# A minibinder against a bacterial 4Fe-4S dicluster protein

Our target is a bacterial 4Fe-4S dicluster domain-containing protein, possibly a single domain of it: MEQLKQQTRERRRAKGRPVIDAELCKGCELCVSACPERVLTMAEATNSQGVHVAQIDPEGVCTACKACALICPDCAIEIYRFETGE

We start from this 91-residue helical minibinder: QPLRYSILRLKREMREILREMFRSGLARLARGMQDRWSAFMMYAYLDRRVLELYYRRMRRFIRDNRRYFSPELVRRMERLADDAYRFLQQQ

Predicted starting complex, target first:
């Protein structure tokens, strides 16, 4: 499968994961624009307010830079940094 | 980077307050607080008069709606508004 081969060739380890609160997100898309690794998109489904919320691409390689959390005016995003080593 | 750390900490505390309001069935009040906070954090650094205006708007919102919140939540919201105001004044 070509998609699996591409993933294997380009594999890099994510250093963190953005978590978006679906109740707080207002769908302004600022975080999508702010992410240098382009790991954020807007969901097709809507939340209880009819808003398409931001979500992480499951294949995205987040560097835990926190730019999305800093730009979010609605306080909807937190970054969890993964621990290194075992 | 102390500036980024302080901003992220303030936003985390506001997020937790908003989540508590949503869990308590206070969605409309949570939205009202969120709107005022968002404007404050986005525009208050532009001008000291704007900073004072948005700070007063947040304090008035808390005061006018305090009957819906526990006294502890009111204190948390007031402390957060004051902390943010002092932080942004120094910038």
């Amino acid at each position: 499968m070509e998609q699996l081969k591409q993933q294997t060739r380009e594999r890099r380890r994510a250093k963190g994961r953005p978590v978006i609160d679906a109740e707080l997100c207002k769908g302004c898309e600022l975080c999508v624009s702010a992410c240098p690794e382009r790991v954020l998109t807007m969901a097709e489904a809507t939340n209880s307010q009819g808003v398409h919320v931001a979500q992480i691409d499951p294949e995205g390689v987040c560097t835990a830079c926190k730019a999305c959390a800093l730009i979010c005016p609605d306080c909807a995003i937190e970054i969890y940094r993964f621990e290194t080593g075992e | 980077q102390p500036l980024r750390y302080s901003i992220l900490r303030l936003k985390r505390e506001m997020r937790e307050i908003l989540r508590e309001m949503f869990r308590s069935g206070l969605a409309r009040l949570a939205r009202g607080m969120q709107d005022r906070w968002s404007a404050f954090m986005m525009y208050a650094y532009l001008d000291r008069r704007v900073l004072e205006l948005y700070y007063r708007r947040m304090r008035r919102f808390i005061r006018d709606n305090r009957r819906y919140f526990s006294p502890e939540l009111v204190r948390r919201m007031e402390r957060l508004a004051d902390d943010a105001y002092r932080f942004l004044q120094q910038q």

The site spans the target's Lys66 to Leu70, the loop from Cys72 to Ala76, the strand residues Ile77 and Glu78, and loops bearing Asp21, Glu23, Leu24 and Gln49. The binder meets it with helices 1 and 2. Every structure and binding outcome you will see is computed, and none is measured.

Each candidate is built on the best design so far, which we call the template. Changes always refer to binder residues, and the partners they touch belong to the target.

## The two contact helices

We begin with Arg4Met and Ser38Arg. In helix 1, Arg4 hydrogen-bonds to the Cys65 backbone and rests against Leu70. In helix 2, Ser38 sits against Pro73 and hydrogen-bonds to its backbone and to Asp74. The pair makes for a binder predicted to be about the same, so the template stays. Met4 keeps only the Leu70 contact, Arg38 trades serine's hydrogen bonds for a salt bridge to Asp74, and the binder's Met42 leaves Pro73. Gains and losses may cancel.

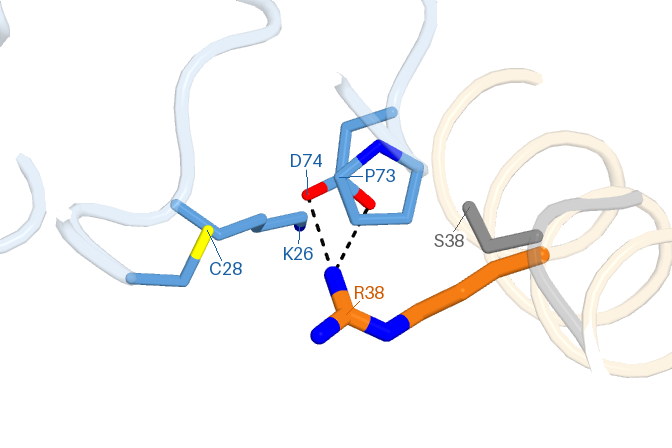
Ser38Arg beside Pro73 and Asp74, with the old side chain gray, the new one orange and target residues blue. Only one of the repeated predictions is pictured each time, with dashes for its possible hydrogen bonds; the discussion ignores those that don't recur across predictions.

The next candidate combines Leu10Phe, Arg31Tyr and Ser38Arg. Leu10, in helix 1, has no lasting target contact; Arg31, in helix 2, leans on Gln49; Ser38 meets Pro73 and Asp74 as before. Here the changes raise predicted binding, and this becomes the template. Tyr31 keeps the Gln49 packing and adds hydrogen bonds to Glu23 and Gln49, Arg38 pairs with Asp74, and Phe10 stays off the target. The new polar contacts plausibly help, though we cannot divide the credit.

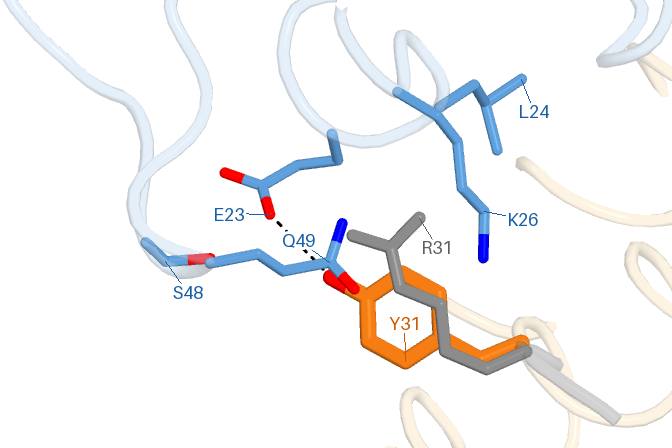
Arg31Tyr with the target's Glu23, Leu24 and Gln49.

Now take Arg4Tyr, Leu18Arg and Gln34Asn. Arg4 holds Cys65 and Leu70, Leu18 in helix 1 lies against Leu24, and Gln34 in helix 2 touches Leu24 and Asp74, hydrogen-bonding to both backbones. Predicted affinity falls sharply, and no reliable binding arrangement emerges. A charge against Leu24, an amide too short to reach, or the loss of Arg4 could each contribute.

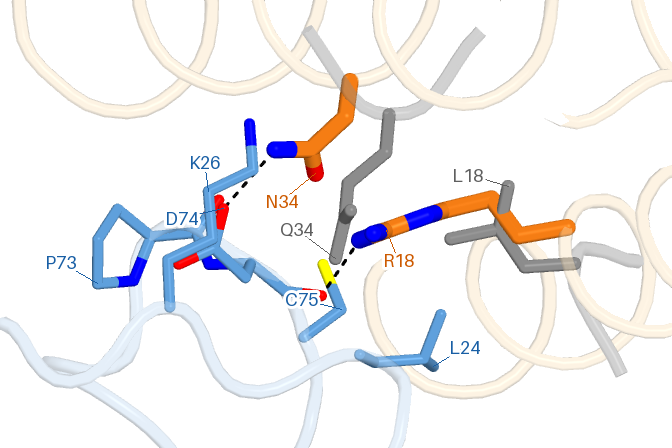
Gln34Asn and Leu18Arg near Leu24, Asp74 and Cys75.

Arg38Ser and Met42Gln both sit in helix 2, where Arg38 pairs with Asp74 and Met42 only grazes Pro73. If we apply them, binding is expected to go down. Ser38 touches Pro73 and hydrogen-bonds to its backbone, but the salt bridge is gone, and Gln42 finds no regular partner. Losing the charge pair is a likely cost, although two things change at once.

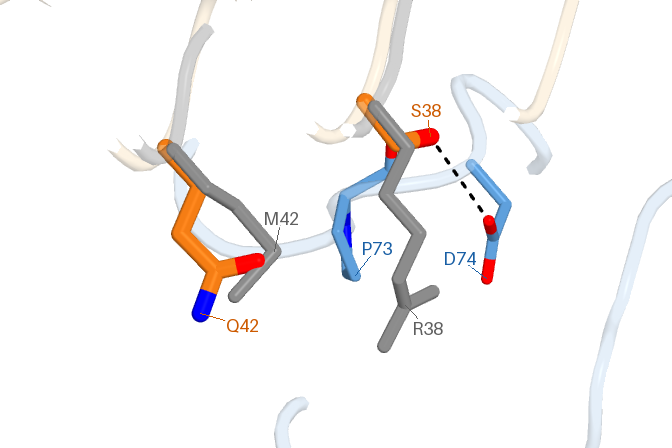
Arg38Ser and Met42Gln with Pro73 and Asp74.

Next come Arg15Pro, Tyr31Asn and Met42Ala. Arg15, in helix 1, hydrogen-bonds to the Cys75 and Ile77 backbones and forms a salt bridge with Glu78. Tyr31 engages Glu23 and Gln49, and Met42 brushes Pro73. The predicted outcome is a large loss, with no trustworthy placement on the target. Proline is a natural suspect, since it removes arginine's bonding groups and disrupts helices, but the other changes also strip away contact surface.

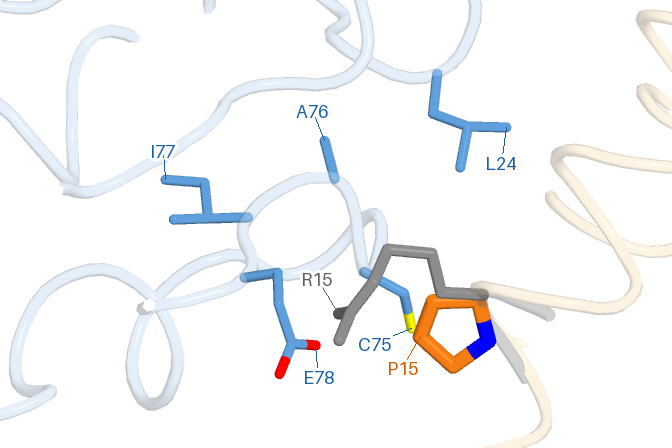
Arg15Pro, overlaid on the template's pose, near Cys75, Ile77 and Glu78.

Consider Arg12Met with Asp35Ser. Arg12, in helix 1, makes no consistent target contact, and Asp35, in helix 2, just reaches Lys26. This candidate is predicted to underperform the template badly, and its position on the target is uncertain. The contacts do little to explain so large a drop.

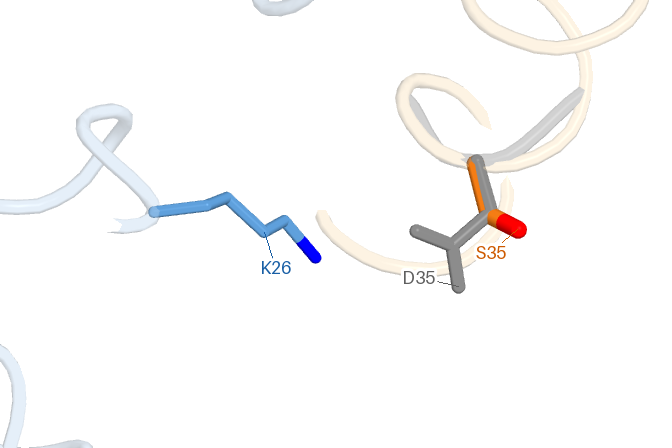
Asp35Ser, overlaid on the template's pose, near Lys26.

## Helix 1 beside the target's Leu70

In Leu8Ile with Arg38Asp, we replace the helix 1 leucine that nestles against Lys66, Ala69 and Leu70, along with the arginine paired to Asp74. Against the target, this makes for a much worse binder in the prediction, with no convincing complex. Asp38 would face a like charge, and isoleucine, branching near the backbone, may fit leucine's place poorly.

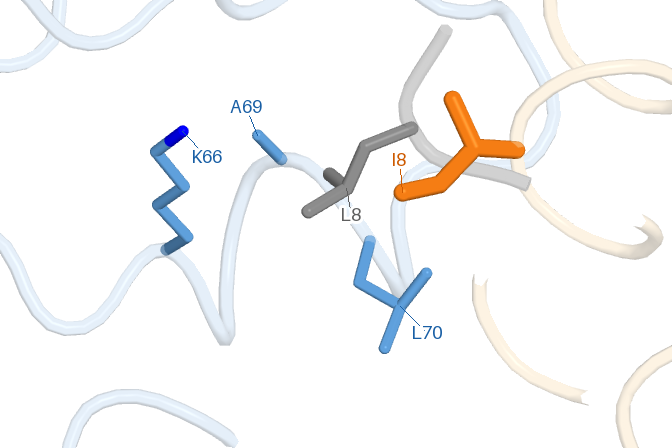
Leu8Ile with Lys66, Ala69 and Leu70.

Leu8Val alters that same packing residue, while Arg19Ala replaces a helix 1 arginine that forms a salt bridge with Asp21. Here the changes lower predicted binding greatly, again leaving the placement unresolved. Valine also branches early and has less reach, and alanine cannot pair charges. Both Leu8 substitutions come with a lost salt bridge, so neither isolates the leucine's role.

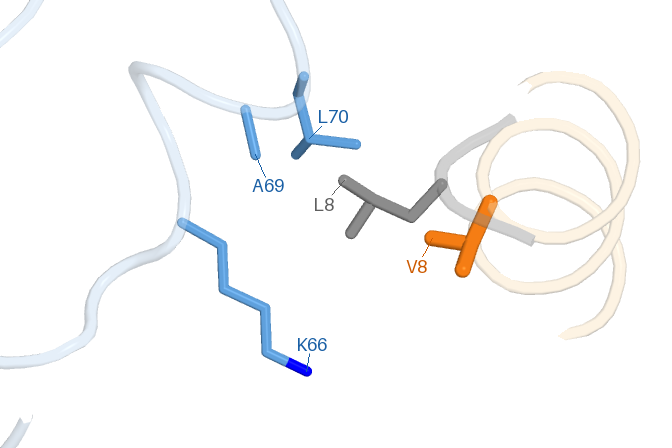
Leu8Val with Lys66, Ala69 and Leu70.

We turn to Ile7Ser, Leu18Lys and Arg38Lys. Ile7, in helix 1, packs against Leu70, Leu18 against Leu24, and Arg38 against Pro73 while pairing with Asp74. With these modifications, computed affinity falls steeply and no dependable complex forms. Lys38 keeps the positive charge, so the two polar replacements facing target leucines look the likelier cause, though lysine need not match arginine's geometry.

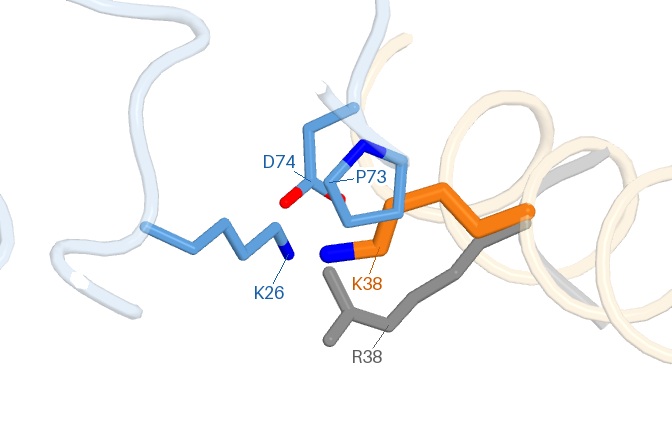
Arg38Lys, overlaid on the template's pose, near Lys26, Pro73 and Asp74.

Arg4Leu comes alone, at the residue that bonds to the Cys65 backbone and touches Leu70. If we make this change, binding is predicted to go down. Leu4 still touches Leu70 but cannot donate the side-chain hydrogen bond, which suggests that bond matters. Met4 lacks it too, and Ser38Arg may have masked the cost in that candidate.

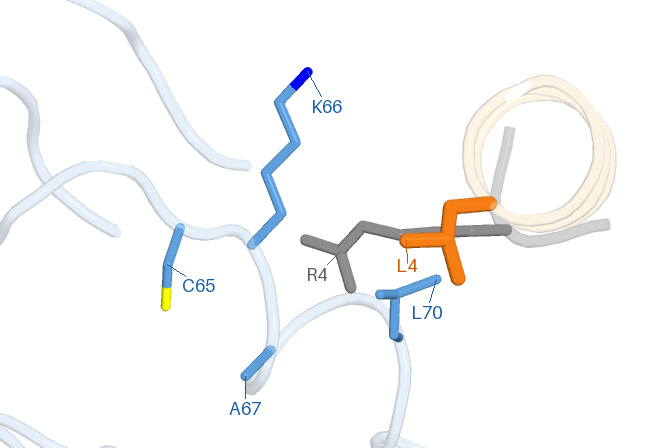
Arg4Leu with Cys65, Lys66 and Leu70.

## Behind the contact face

Arg57Glu reverses a charge in helix 3, at a position without a stable target contact. The predicted outcome is an improvement, and we adopt it as the template. Glu57 does not engage the target either, so contacts cannot explain the gain. Perhaps an acidic residue eases repulsion within this arginine-rich binder.

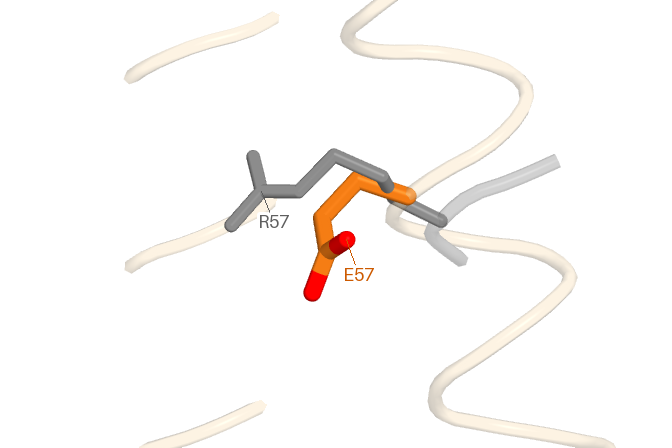
Arg57Glu, with no target residue close enough to draw.

Met41Leu changes a helix 2 residue that likewise has no regular partner on the target. The binder bearing it is predicted to underperform the template. Leu41 gains no contact, so the cause is unclear; a branched side chain might disturb the binder's own packing.

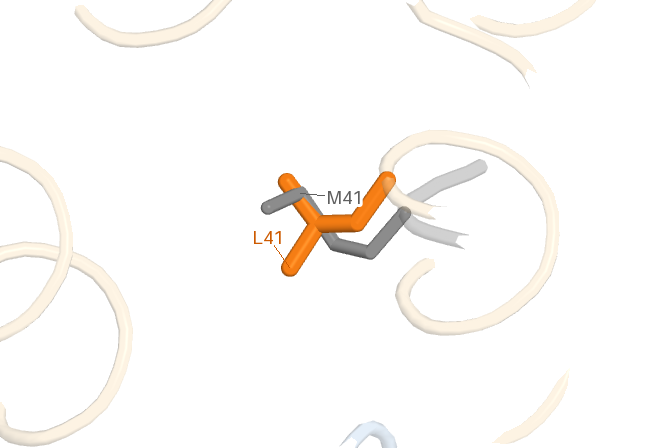
Met41Leu, with no target residue close enough to draw.

## Around the target's Leu24 and Asp74

Now we pair Lys11Trp with Leu18Ile. Lys11, in helix 1, hydrogen-bonds to the backbones of Leu70 and Cys72 and lies against Cys75, while Leu18 touches Leu24. These make for a far worse predicted binder, with no settled position. A bulky ring probably cannot replace a slender amine reaching toward backbone carbonyls, though Ile18 may share the blame.

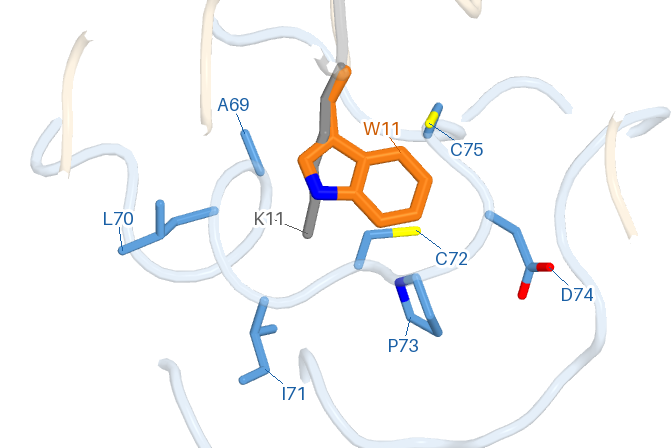
Lys11Trp, overlaid on the template's pose, near Leu70, Cys72 and Cys75.

This candidate carries Ile7Thr, Arg38Ser and Leu51Ala. Ile7 meets Leu70, Arg38 meets Pro73 and Asp74, and Leu51, in helix 3, stays off the target. Here the changes lower predicted binding by a wide margin. Thr7 still touches Leu70, and Ser38 hydrogen-bonds to the Pro73 backbone and Asp74, but the salt bridge is lost. That loss, less hydrophobic surface at position 7, and perhaps weaker internal packing at Ala51 could add up.

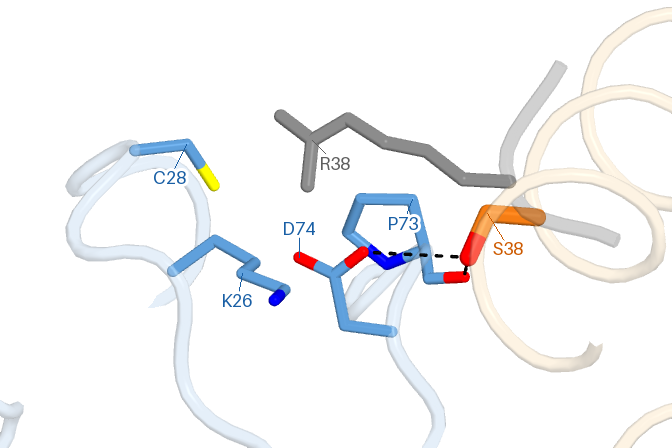
Arg38Ser with Lys26, Pro73 and Asp74.

Take Arg15Phe, Gln34Val and Arg38Gly together. Arg15 bonds to the Cys75 and Ile77 backbones and pairs with Glu78, Gln34 bonds to the Leu24 and Asp74 backbones, and Arg38 pairs with Asp74. Predicted affinity plunges, and the binder cannot be placed with confidence. None of the replacements offers a side-chain hydrogen bond or a charge, which probably leaves these target groups unsatisfied.

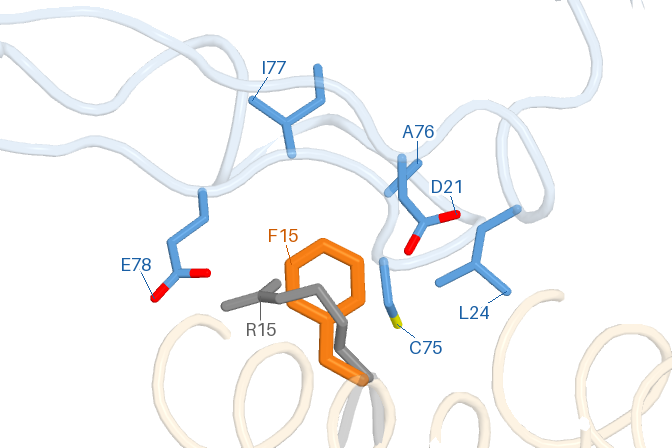
Arg15Phe, overlaid on the template's pose, near Cys75, Ile77 and Glu78.

With Phe22Leu and Val50Ala, we alter a helix 1 ring lying against Glu23 and Leu24, and a helix 3 residue with no persistent target contact. If both are applied, binding is expected to go up, and this is our new template. Leu22 only skims those partners and Ala50 stays clear, while the binder's Tyr31 gains a hydrogen bond to the Glu23 backbone. A smaller residue 22 may let that loop settle against the tyrosine, but Val50Ala could contribute too.

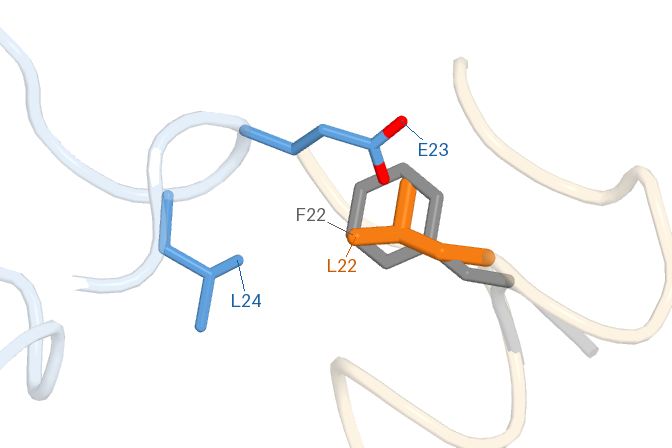
Phe22Leu with Glu23 and Leu24.

Gln34Asp is a single change at the glutamine that touches Asp74 and bonds to the Leu24 and Asp74 backbones. The predicted outcome is a severe loss, without a credible bound arrangement. Aspartate is shorter, cannot donate those hydrogen bonds, and brings negative charge near Asp74. We can infer that the long, neutral amide matters, which also fits the candidates carrying asparagine or valine here.

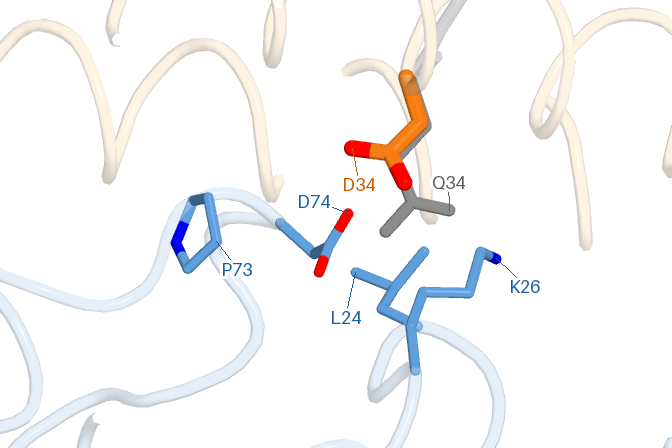
Gln34Asp with Leu24, Lys26 and Asp74.

Another candidate joins Leu22His, Gln34Glu and Met42Val. Leu22 lightly touches Glu23 and Leu24, Gln34 makes its backbone bonds, and Met42 rests on Pro73. This binder is predicted to fall far short of the template, with no clear placement. Glutamate keeps glutamine's length but lacks its donor, suggesting reach alone is insufficient, although the accompanying changes prevent a clean test.

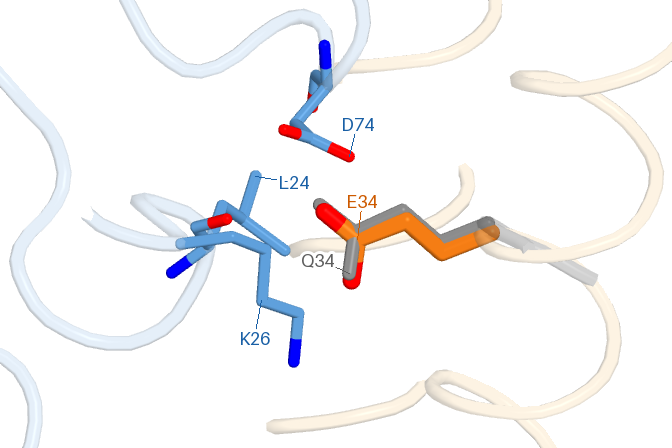
Gln34Glu, overlaid on the template's pose, near Leu24, Lys26 and Asp74.

## The whole interface

The best design carries Leu10Phe, Phe22Leu, Arg31Tyr, Ser38Arg, Val50Ala and Arg57Glu. It is predicted to bind far better than the start, with a confidently modelled interface.

Here is its sequence: QPLRYSILRFKREMREILREMLRSGLARLAYGMQDRWRAFMMYAYLDRRALELYYREMRRFIRDNRRYFSPELVRRMERLADDAYRFLQQQ

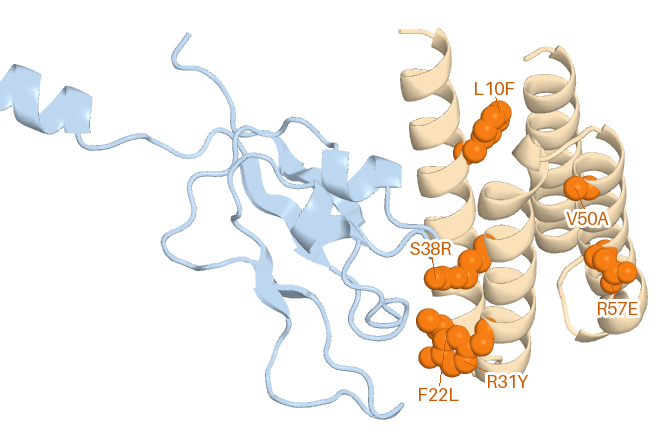
The final complex, with the target pale blue, the binder pale orange and side chains that differ from the start as orange spheres.

So what does this target want? The predictions favor hydrogen-bond donors that reach its backbone: the binder's Arg4 to Cys65, Lys11 to Leu70 and Cys72, Arg15 to Ile77, Tyr31 to Glu23, and Gln34 to Leu24 and Asp74. Single changes support Arg4 and especially Gln34; evidence for the others comes from combinations.

They also favor positive side chains opposite the target's acids, with Arg15 at Glu78, Arg19 at Asp21 and Glu78, and Arg38 at Asp74. Hydrophobic residues complete the face: Ile7 and Leu8 on Leu70, Leu18 on Leu24, Met14 and Trp37 on Cys75, and Met42 on Pro73. Met14 and Trp37 are untested. At the edge, leucine suffices at position 22, and away from the target the predictions prefer Glu57 and Met41.

They argue against acidic residues at binder positions 34 and 38, against removing the backbone-binding donors, and, more tentatively, against polar or beta-branched replacements for the residues covering the target's leucines.